# Fitting a nanobody to a universal stress protein relative

The surface this nanobody covers is largely a helix with exposed hydrophobic side chains, together with the loop and short helical turn leading into it. Strand residues and several acidic side chains lie close by. It belongs to a predicted nucleotide-binding protein from Methanopyri, related to the universal stress protein UspA.

Target sequence: MTRYVVLLDGSEASFEALEHALEEADEVIGVYLIDCRAFKGLNEDMARALEEFMRQEAELIRETVEKRGAEFEIVRGEGPEAVMEYAREVGADAVVVGVGHIPRFEDITFRRGIEGHVRDVPVVLVPSR

Starting nanobody: EVQLVESGGGLVQPGGSLRLSCAASGFTSRNSFTAWFRQAPGKEREGVSGIYTGNESTYYADSVKGRFTISSDNAKNTVYLQMNSLRPEDTAVYYCARTSGFAAALINYGGAYYWGKGTLVTVSS

This is the structural model for those sequences.
């Protein structure tokens, strides 16, 4: 039984990654990352507002993901390591990540962070069409 | 390419006003949480004001409430910070920071924000 975790952010690329995962795996868990690094330096009101914005986006994504027959979870943590920890905890066979075309910014720290944990959970990159 | 360009900093006397601009280009998401941060010498960077451009909800640090106003012009993809009644303690480098469909920024840059280079505001007699 194959289980994929798919990182979702509402972008077209992330939904293309979801479709790829649904074609390839028996179980798919869509994950929205609330990256707490975004809250650094914000007061309580601003941090709450930012997290509420993130959760509103996540709920729109949840609706689409669950209609497609996948599970959906919100993961809160400090960057890409939180996604990898979650993937390990649920026994995922891969983390699937959609990538957009951003030619001037090839240094993708999040993607490289996930790739650096290849021995624990492989990362599958799905290019945007 | 993604760019954030701040402008409008300068030297101003206490009680004066400045308007900062943050012009964004290359972002694929129409909606964002955009914030102004500032960093004074020897201090940590702190959030000053934020705006969700989708519904224009605005947020402020207590130290600037009633004096600063954040706004957006979505047609120009630009966020403004109107700073009135400036005080010497507002002296800092002001940075614009913007999320861009949150996970897109996380995937591509390893952080939650794209950052501008900053614009210096000096409030001094």
């Amino acid at each position: 039984m194959t289980r994929y975790v798919v990182l979702l952010d509402g972008s077209e690329a992330s939904f293309e990654a979801l479709e790829h995962a649904l074609e390839e795996a028996d179980e798919v868990i869509g994950v929205y990352l609330i990256d707490c690094r975004a809250f650094k330096g914000l007061n309580e009101d601003m941090a709450r507002a930012l997290e509420e914005f993130m959760r509103q986006e996540a709920e729109l994504i949840r609706e689409t993901v669950e209609k497609r027959g996948a599970e959906f979870e919100i993961v809160r943590g400090e960057g890409p390591e939180a996604v990898m920890e979650y993937a390990r905890e649920v026994g995922a066979d891969a983390v699937v990540v959609g990538v957009g075309h951003i030619p001037r910014f090839e240094d993708i720290t999040f993607r490289r962070g996930i790739e650096g944990h290849v021995r624990d959970v492989p990362v599958v990159l799905v290019p945007s069409r | 390419e993604v760019q954030l360009v701040e402008s409008g900093g300068g030297l101003v006397q206490p009680g004066g006003s400045l308007r900062l601009s943050c012009a964004a280009s290359g972002f694929t998401s129409r909606n964002s949480f955009t914030a102004w941060f500032r960093q004074a010498p020897g201090k940590e960077r702190e959030g000053v004001s934020g705006i969700y451009t989708g519904n224009e909800s605005t947020y402020y640090a207590d130290s600037v409430k009633g004096r600063f106003t954040i706004s957006s012009d979505n047609a120009k993809n630009t966020v403004y910070l109107q700073m009135n009644s400036l005080r010497p303690e507002d002296t800092a480098v002001y940075y614009c920071a913007r999320t861009s469909g949150f996970a897109a920024a996380l995937i591509n840059y390893g952080g939650a924000y794209y950052w501008g280079k900053g614009t210096l505001v000096t409030v001094s007699s």

All structures and binding effects here are computed, and none has been measured. Residues are numbered sequentially along each chain, not by an antibody scheme.

At the start, the binder's F33, Y52 and Y59 rest on the target helix, between M46 and F53. Its framework meets the target loop at G41, L42 and N43, while CDR3 reaches target L33, A38 and F110. A script picks the swaps, all on the binder, and each candidate is compared with the best design so far.

## The CDR3 edge and the helix face

The first candidate pairs G110A with Y113I in CDR3, and its predicted affinity is much lower. Y113 had packed against target A38 and hydrogen-bonded to its backbone, whereas G110 had no stable contact. Isoleucine cannot make a side-chain hydrogen bond, which may matter, but the variant cannot be placed reliably and either swap could be responsible.

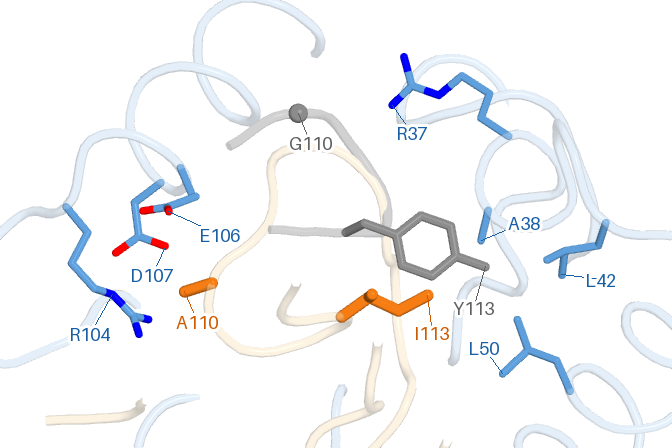
G110A and Y113I near target R37, A38, L42 and L50, with old side chains in gray, new ones in orange and target residues in blue. In every panel, a dashed line is a polar contact in that particular model; a bond that most other predictions lack is treated as absent in the text.

Combining F33G in CDR1 with Y59K in CDR2 also gives far weaker predicted binding. F33 had covered target L50, and Y59 had lain on target M46 and A49. No dependable pose emerges, plausibly because two rings suited to a greasy helix give way to a glycine and a flexible, charged chain.

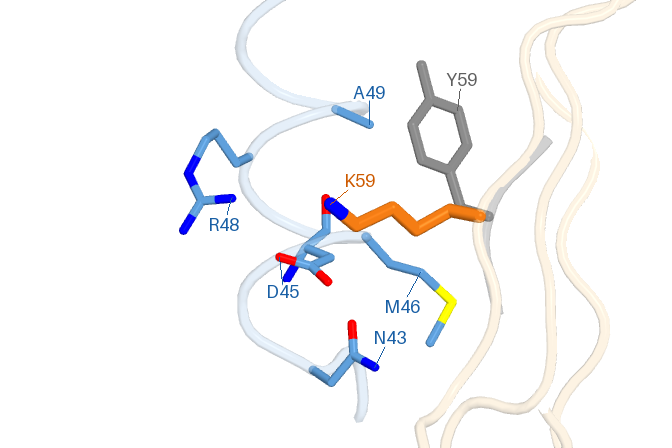
Y59K, laid onto the earlier pose, near target D45, M46 and A49.

With G111A alone, predicted affinity is lower. Glycine and alanine both only graze target R37, so the contacts offer no explanation. This part of CDR3 may need glycine's backbone freedom.

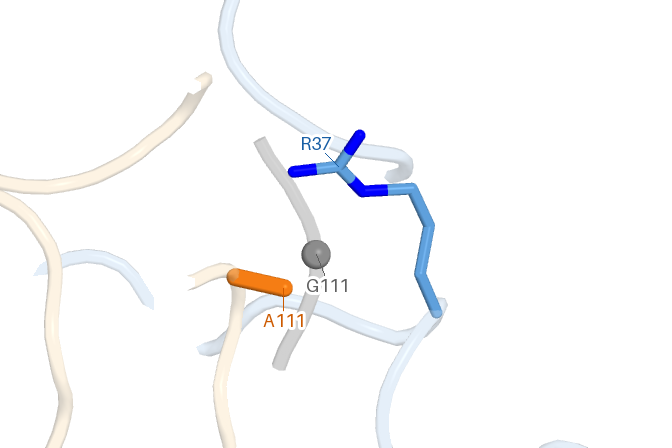
G111A beside target R37.

G111H together with Y113G is predicted to bind much more weakly. The swaps put bulk beside target R37 and remove the ring that held target A38. Either could hurt, and the resulting pose is too uncertain to interpret.

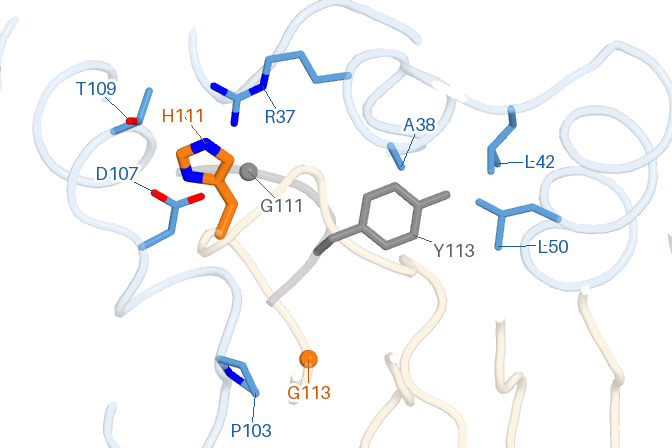
G111H and Y113G near target R37, A38, L42 and L50.

The next candidate carries F102G and A112P in CDR3, and it is predicted to bind more tightly. F102 had no lasting contact, while the glycine brushes target L7, D9 and L33. A112 had packed only on target A38, and proline extends that contact to D35 and R37. Proline may stiffen the loop while glycine lets it settle closer, though their contributions cannot be separated. Both are carried forward.

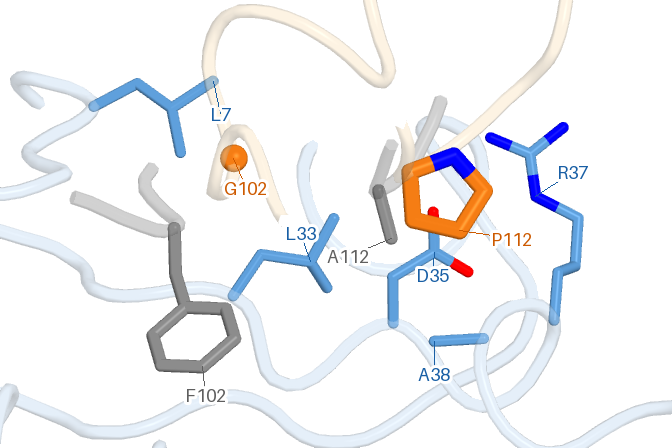
F102G and A112P, with the old binder laid onto the new pose, near target L7, L33, D35, R37 and A38.

S57A in CDR2 plus P112I makes predicted affinity drop sharply. Position 57 has no steady contact before or after. Isoleucine keeps target A38 and reaches M54, but gives up D35 and R37. A new backbone hydrogen bond from binder A103 to target D9 does not compensate. Losing proline's shape is the likelier cause, although it is not tested alone.

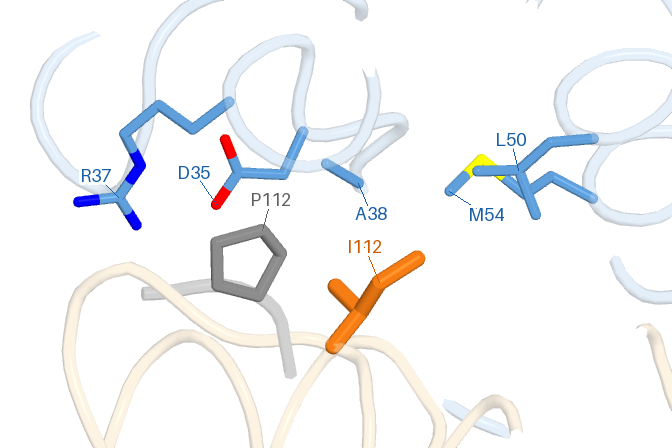
P112I among target D35, R37, A38 and M54.

## Around target F53

T99R, near the start of CDR3, leaves predicted affinity about the same. Threonine had only skimmed target L50 and F53. Arginine packs on F53 and M54 and forms a salt bridge with target E57, while binder F33 loses target A49. The gains and the loss may offset each other, and T99 stays.

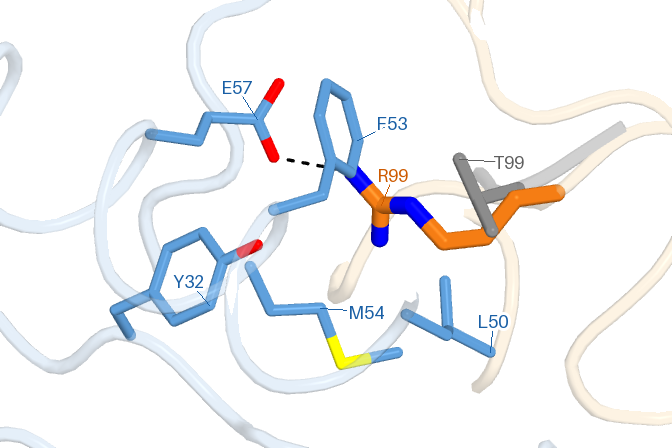
T99R near target L50, F53, M54 and E57.

A candidate with F33S and S100T is predicted to bind far more weakly. In the best design so far, F33 spans target A49, L50 and F53, and S100 just reaches target D9. The variant has no trustworthy pose. A small polar serine seems a poor cover for that hydrophobic patch, though the threonine could contribute too.

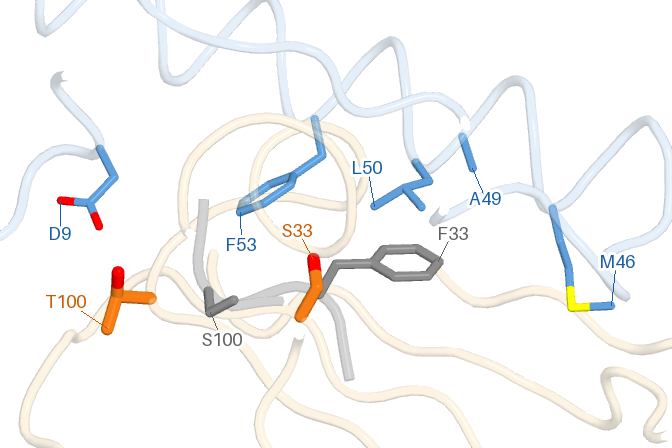
F33S and S100T, laid onto the earlier pose, near target D9, A49, L50 and F53.

Predicted affinity is also much lower for S32T in CDR1 with G50Y in CDR2. The original residues lightly touched target F53 and M46, respectively. Tyrosine may not fit where glycine sat, but without a reliable structure this remains a guess.

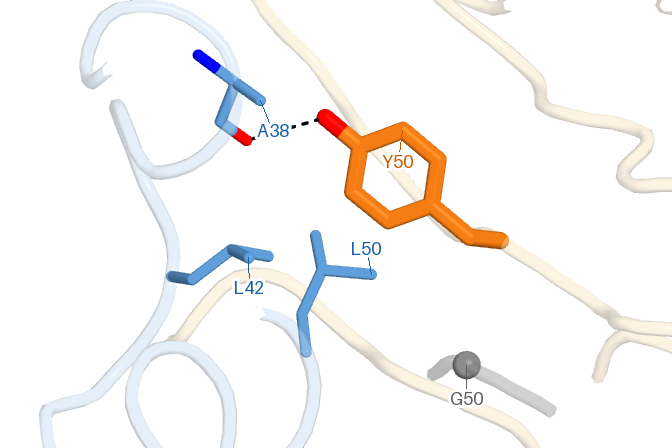
G50Y near target A38, L42 and L50.

## Aromatic side chains in CDR3 and CDR2

Replacing two tyrosines, through Y109E and Y113E, greatly weakens predicted binding and leaves the pose unresolved. Y109 had no consistent contact, but Y113 held target A38. Glutamate lacks the ring and cannot donate a hydrogen bond, and added negative charge may suit this acidic target poorly.

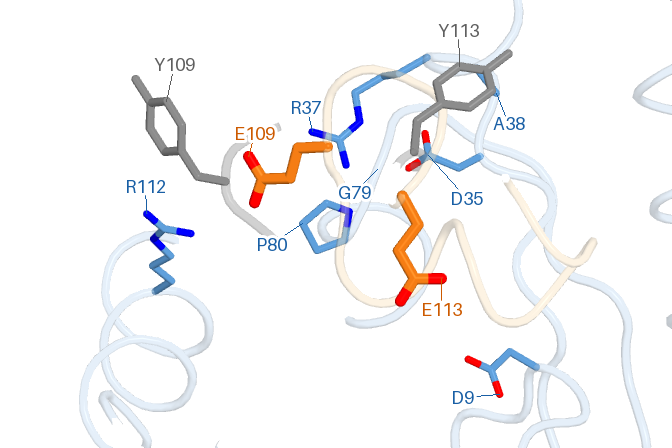
Y109E and Y113E, laid onto the earlier pose, near target D9, D35, R37 and A38.

Y52I, in CDR2, has higher predicted affinity. Both side chains pack on target F53, so this contact does not require a second aromatic ring. Elsewhere, binder A103 gains target L7 and binder F33 loses target A49. The more compact isoleucine may let the binder seat a little differently. It joins the best design so far.

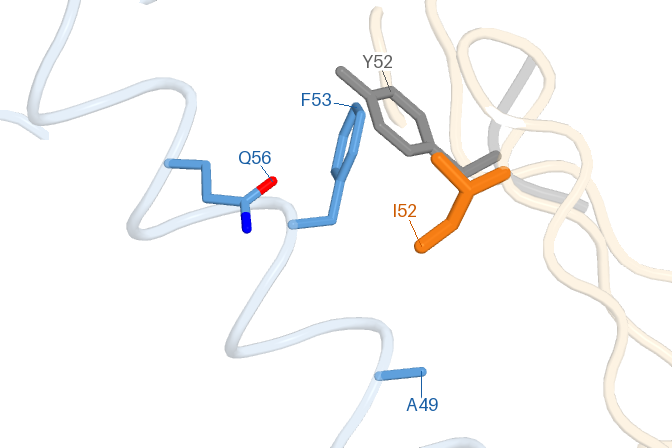
Y52I beside target A49, F53 and Q56.

## CDR3 between target D9 and E57

G101R makes no appreciable difference to predicted affinity. Glycine had only brushed target D9, whereas arginine packs on D9 and E57 and forms a salt bridge with E57. The cost of stripping water from the charges and fixing a long side chain may cancel the benefit.

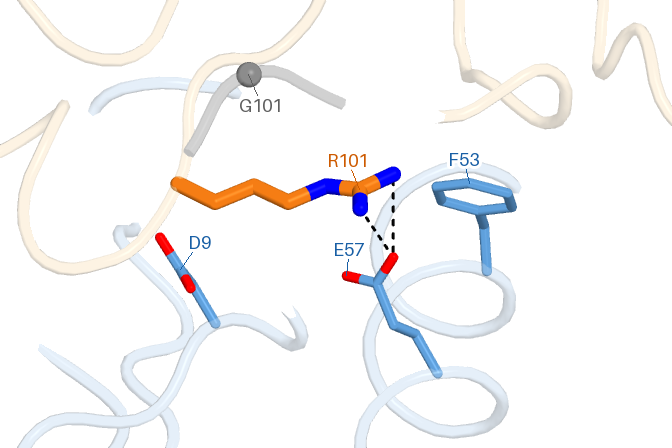
G101R, with the old binder laid onto the new pose, near target D9, F53 and E57.

When G101R comes with A103G, predicted binding again holds level. Arginine still pairs with target E57. A103 had packed on target L7 and made a backbone hydrogen bond to D9, while glycine merely grazes D9, V97 and G98. The alanine's contacts appear dispensable here.

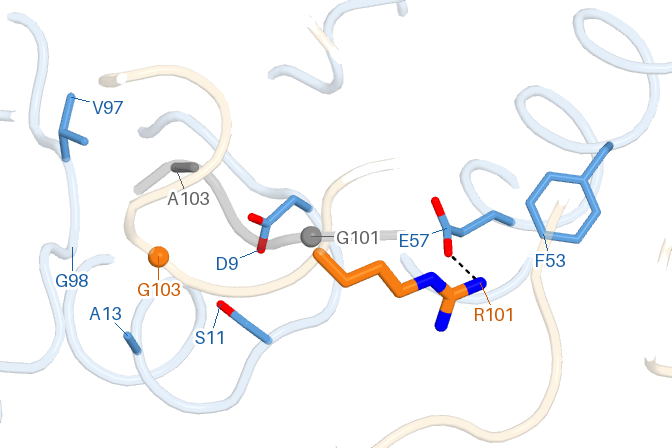
G101R and A103G near target D9, E57, V97 and G98.

G101A with A103G is likewise predicted to bind about as tightly as the best design so far. Glycine at 103 again gives up the L7 packing and the hydrogen bond, but binder A101 and A104 now pack on target D9. The loop seems able to trade one set of small contacts for another. None of these three candidates is kept.

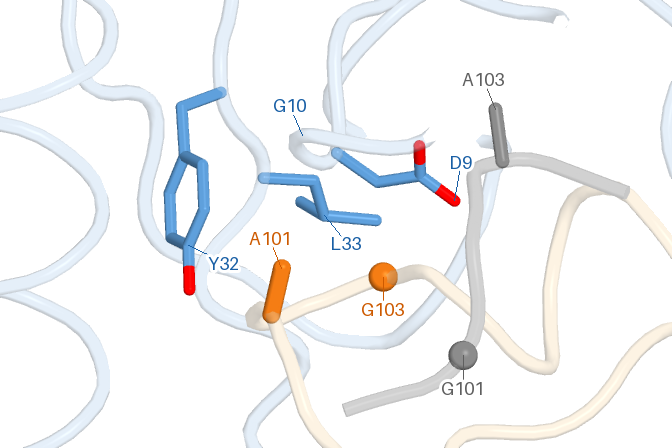
G101A and A103G, with the old binder laid onto the new pose, near target D9, Y32 and L33.

## Along CDR3, from target A38 to the helix

Y113D by itself has far lower predicted affinity, and no convincing pose. Aspartate is short and charged, and cannot reproduce tyrosine's packing and hydrogen bond at target A38. This single swap supports the inference that losing Y113 also hurt the earlier pairs that replaced it.

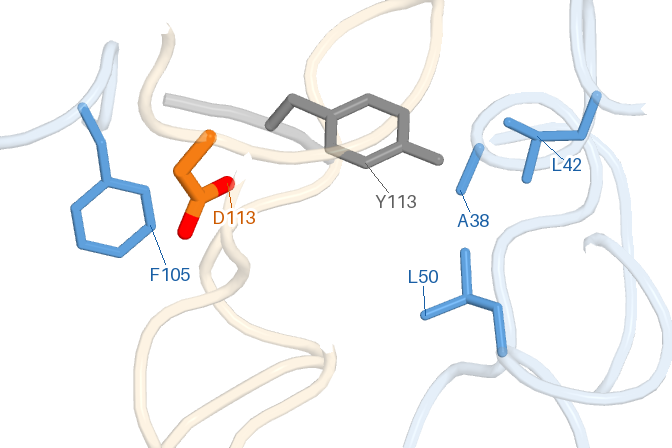
Y113D near target A38, L42 and L50.

T99R and G101R together are predicted to bind more tightly. T99 had packed on target L50, and G101 had grazed target D9. Now R99 hydrogen-bonds to target Y32 and packs on M54. R101 lies against target F53 and E57, with hydrogen bonds to Q56 and the F53 backbone. Binder G102 adds a backbone hydrogen bond to target E57 and binder Y113 reaches target L50, while binder A103 lets go of target L7.

Each arginine, when added separately, formed a salt bridge with E57 without a predicted gain. Together they seem to favor a broader network of hydrogen bonds and packing. T99R was only tried alone before Y52I, however, so cooperation is not proven. Both arginines are kept.

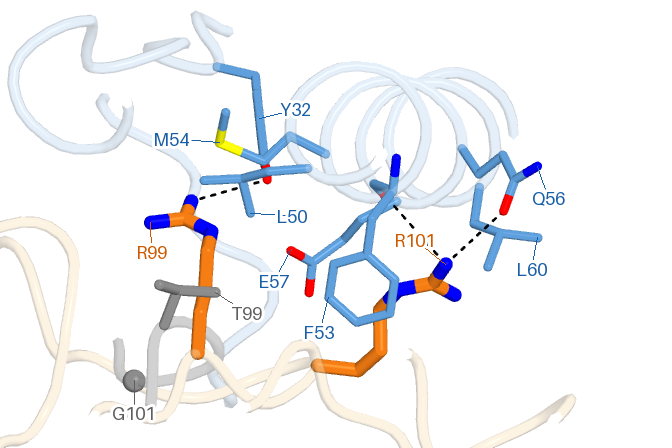
T99R and G101R among target Y32, F53, M54, Q56 and E57.

With A105Q, predicted affinity is essentially unchanged. Neither side chain makes steady contact with the target. Binder F33 loses target L42 and binder L106 loses target L33, apparently at little cost. The swap is not adopted.

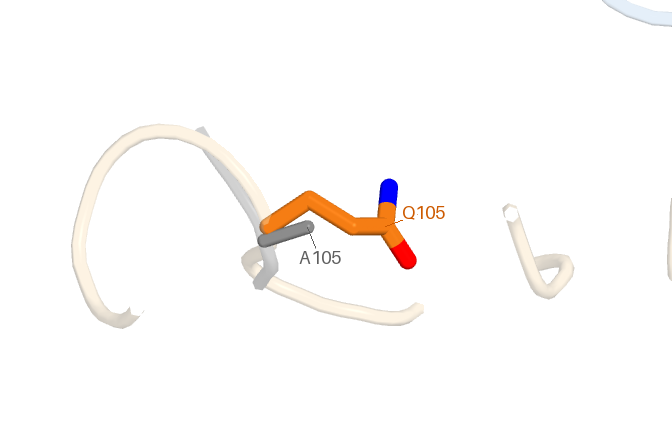
A105Q, with no target residue close enough to be drawn.

## What this surface asks of a binder

The best design overall carries Y52I, T99R, G101R, F102G and A112P. It is predicted to bind far more tightly than the starting nanobody, with a confidently modelled interface.

Final sequence: EVQLVESGGGLVQPGGSLRLSCAASGFTSRNSFTAWFRQAPGKEREGVSGIITGNESTYYADSVKGRFTISSDNAKNTVYLQMNSLRPEDTAVYYCARRSRGAAALINYGGPYYWGKGTLVTVSS

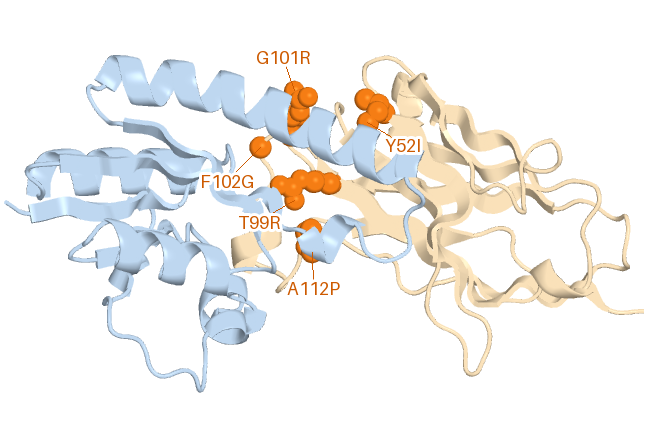
The whole final complex, with the target in pale blue, the binder in pale orange and the side chains that differ from the start as orange spheres.

The predictions favor hydrophobic cover for the target helix. Binder F33 sits on target L42, L50 and F53, binder Y59 on target D45, M46 and A49, and isoleucine at 52 does better than tyrosine against target F53. The framework holds the target's G41 to N43 loop through F37 packing and backbone hydrogen bonds from G47 and Y60, though these positions were never varied.

Around target D35, R37 and A38, the favored CDR3 has a flexible glycine at 111, a compact proline at 112 and a tyrosine at 113 that both packs and hydrogen-bonds. Toward target Y32, Q56 and E57, it has long hydrogen-bond donors, the paired arginines at 99 and 101, followed by glycine at 102.

The predictions argue against replacing Y113 or enlarging G111. On evidence from paired swaps only, they also discourage shrinking F33, putting lysine at 59, adding bulk at 50 or trading away P112. Finally, they give no reason to pursue a lone salt bridge to target E57: the charged side chains are favored when they also form a wider network of hydrogen bonds and packing.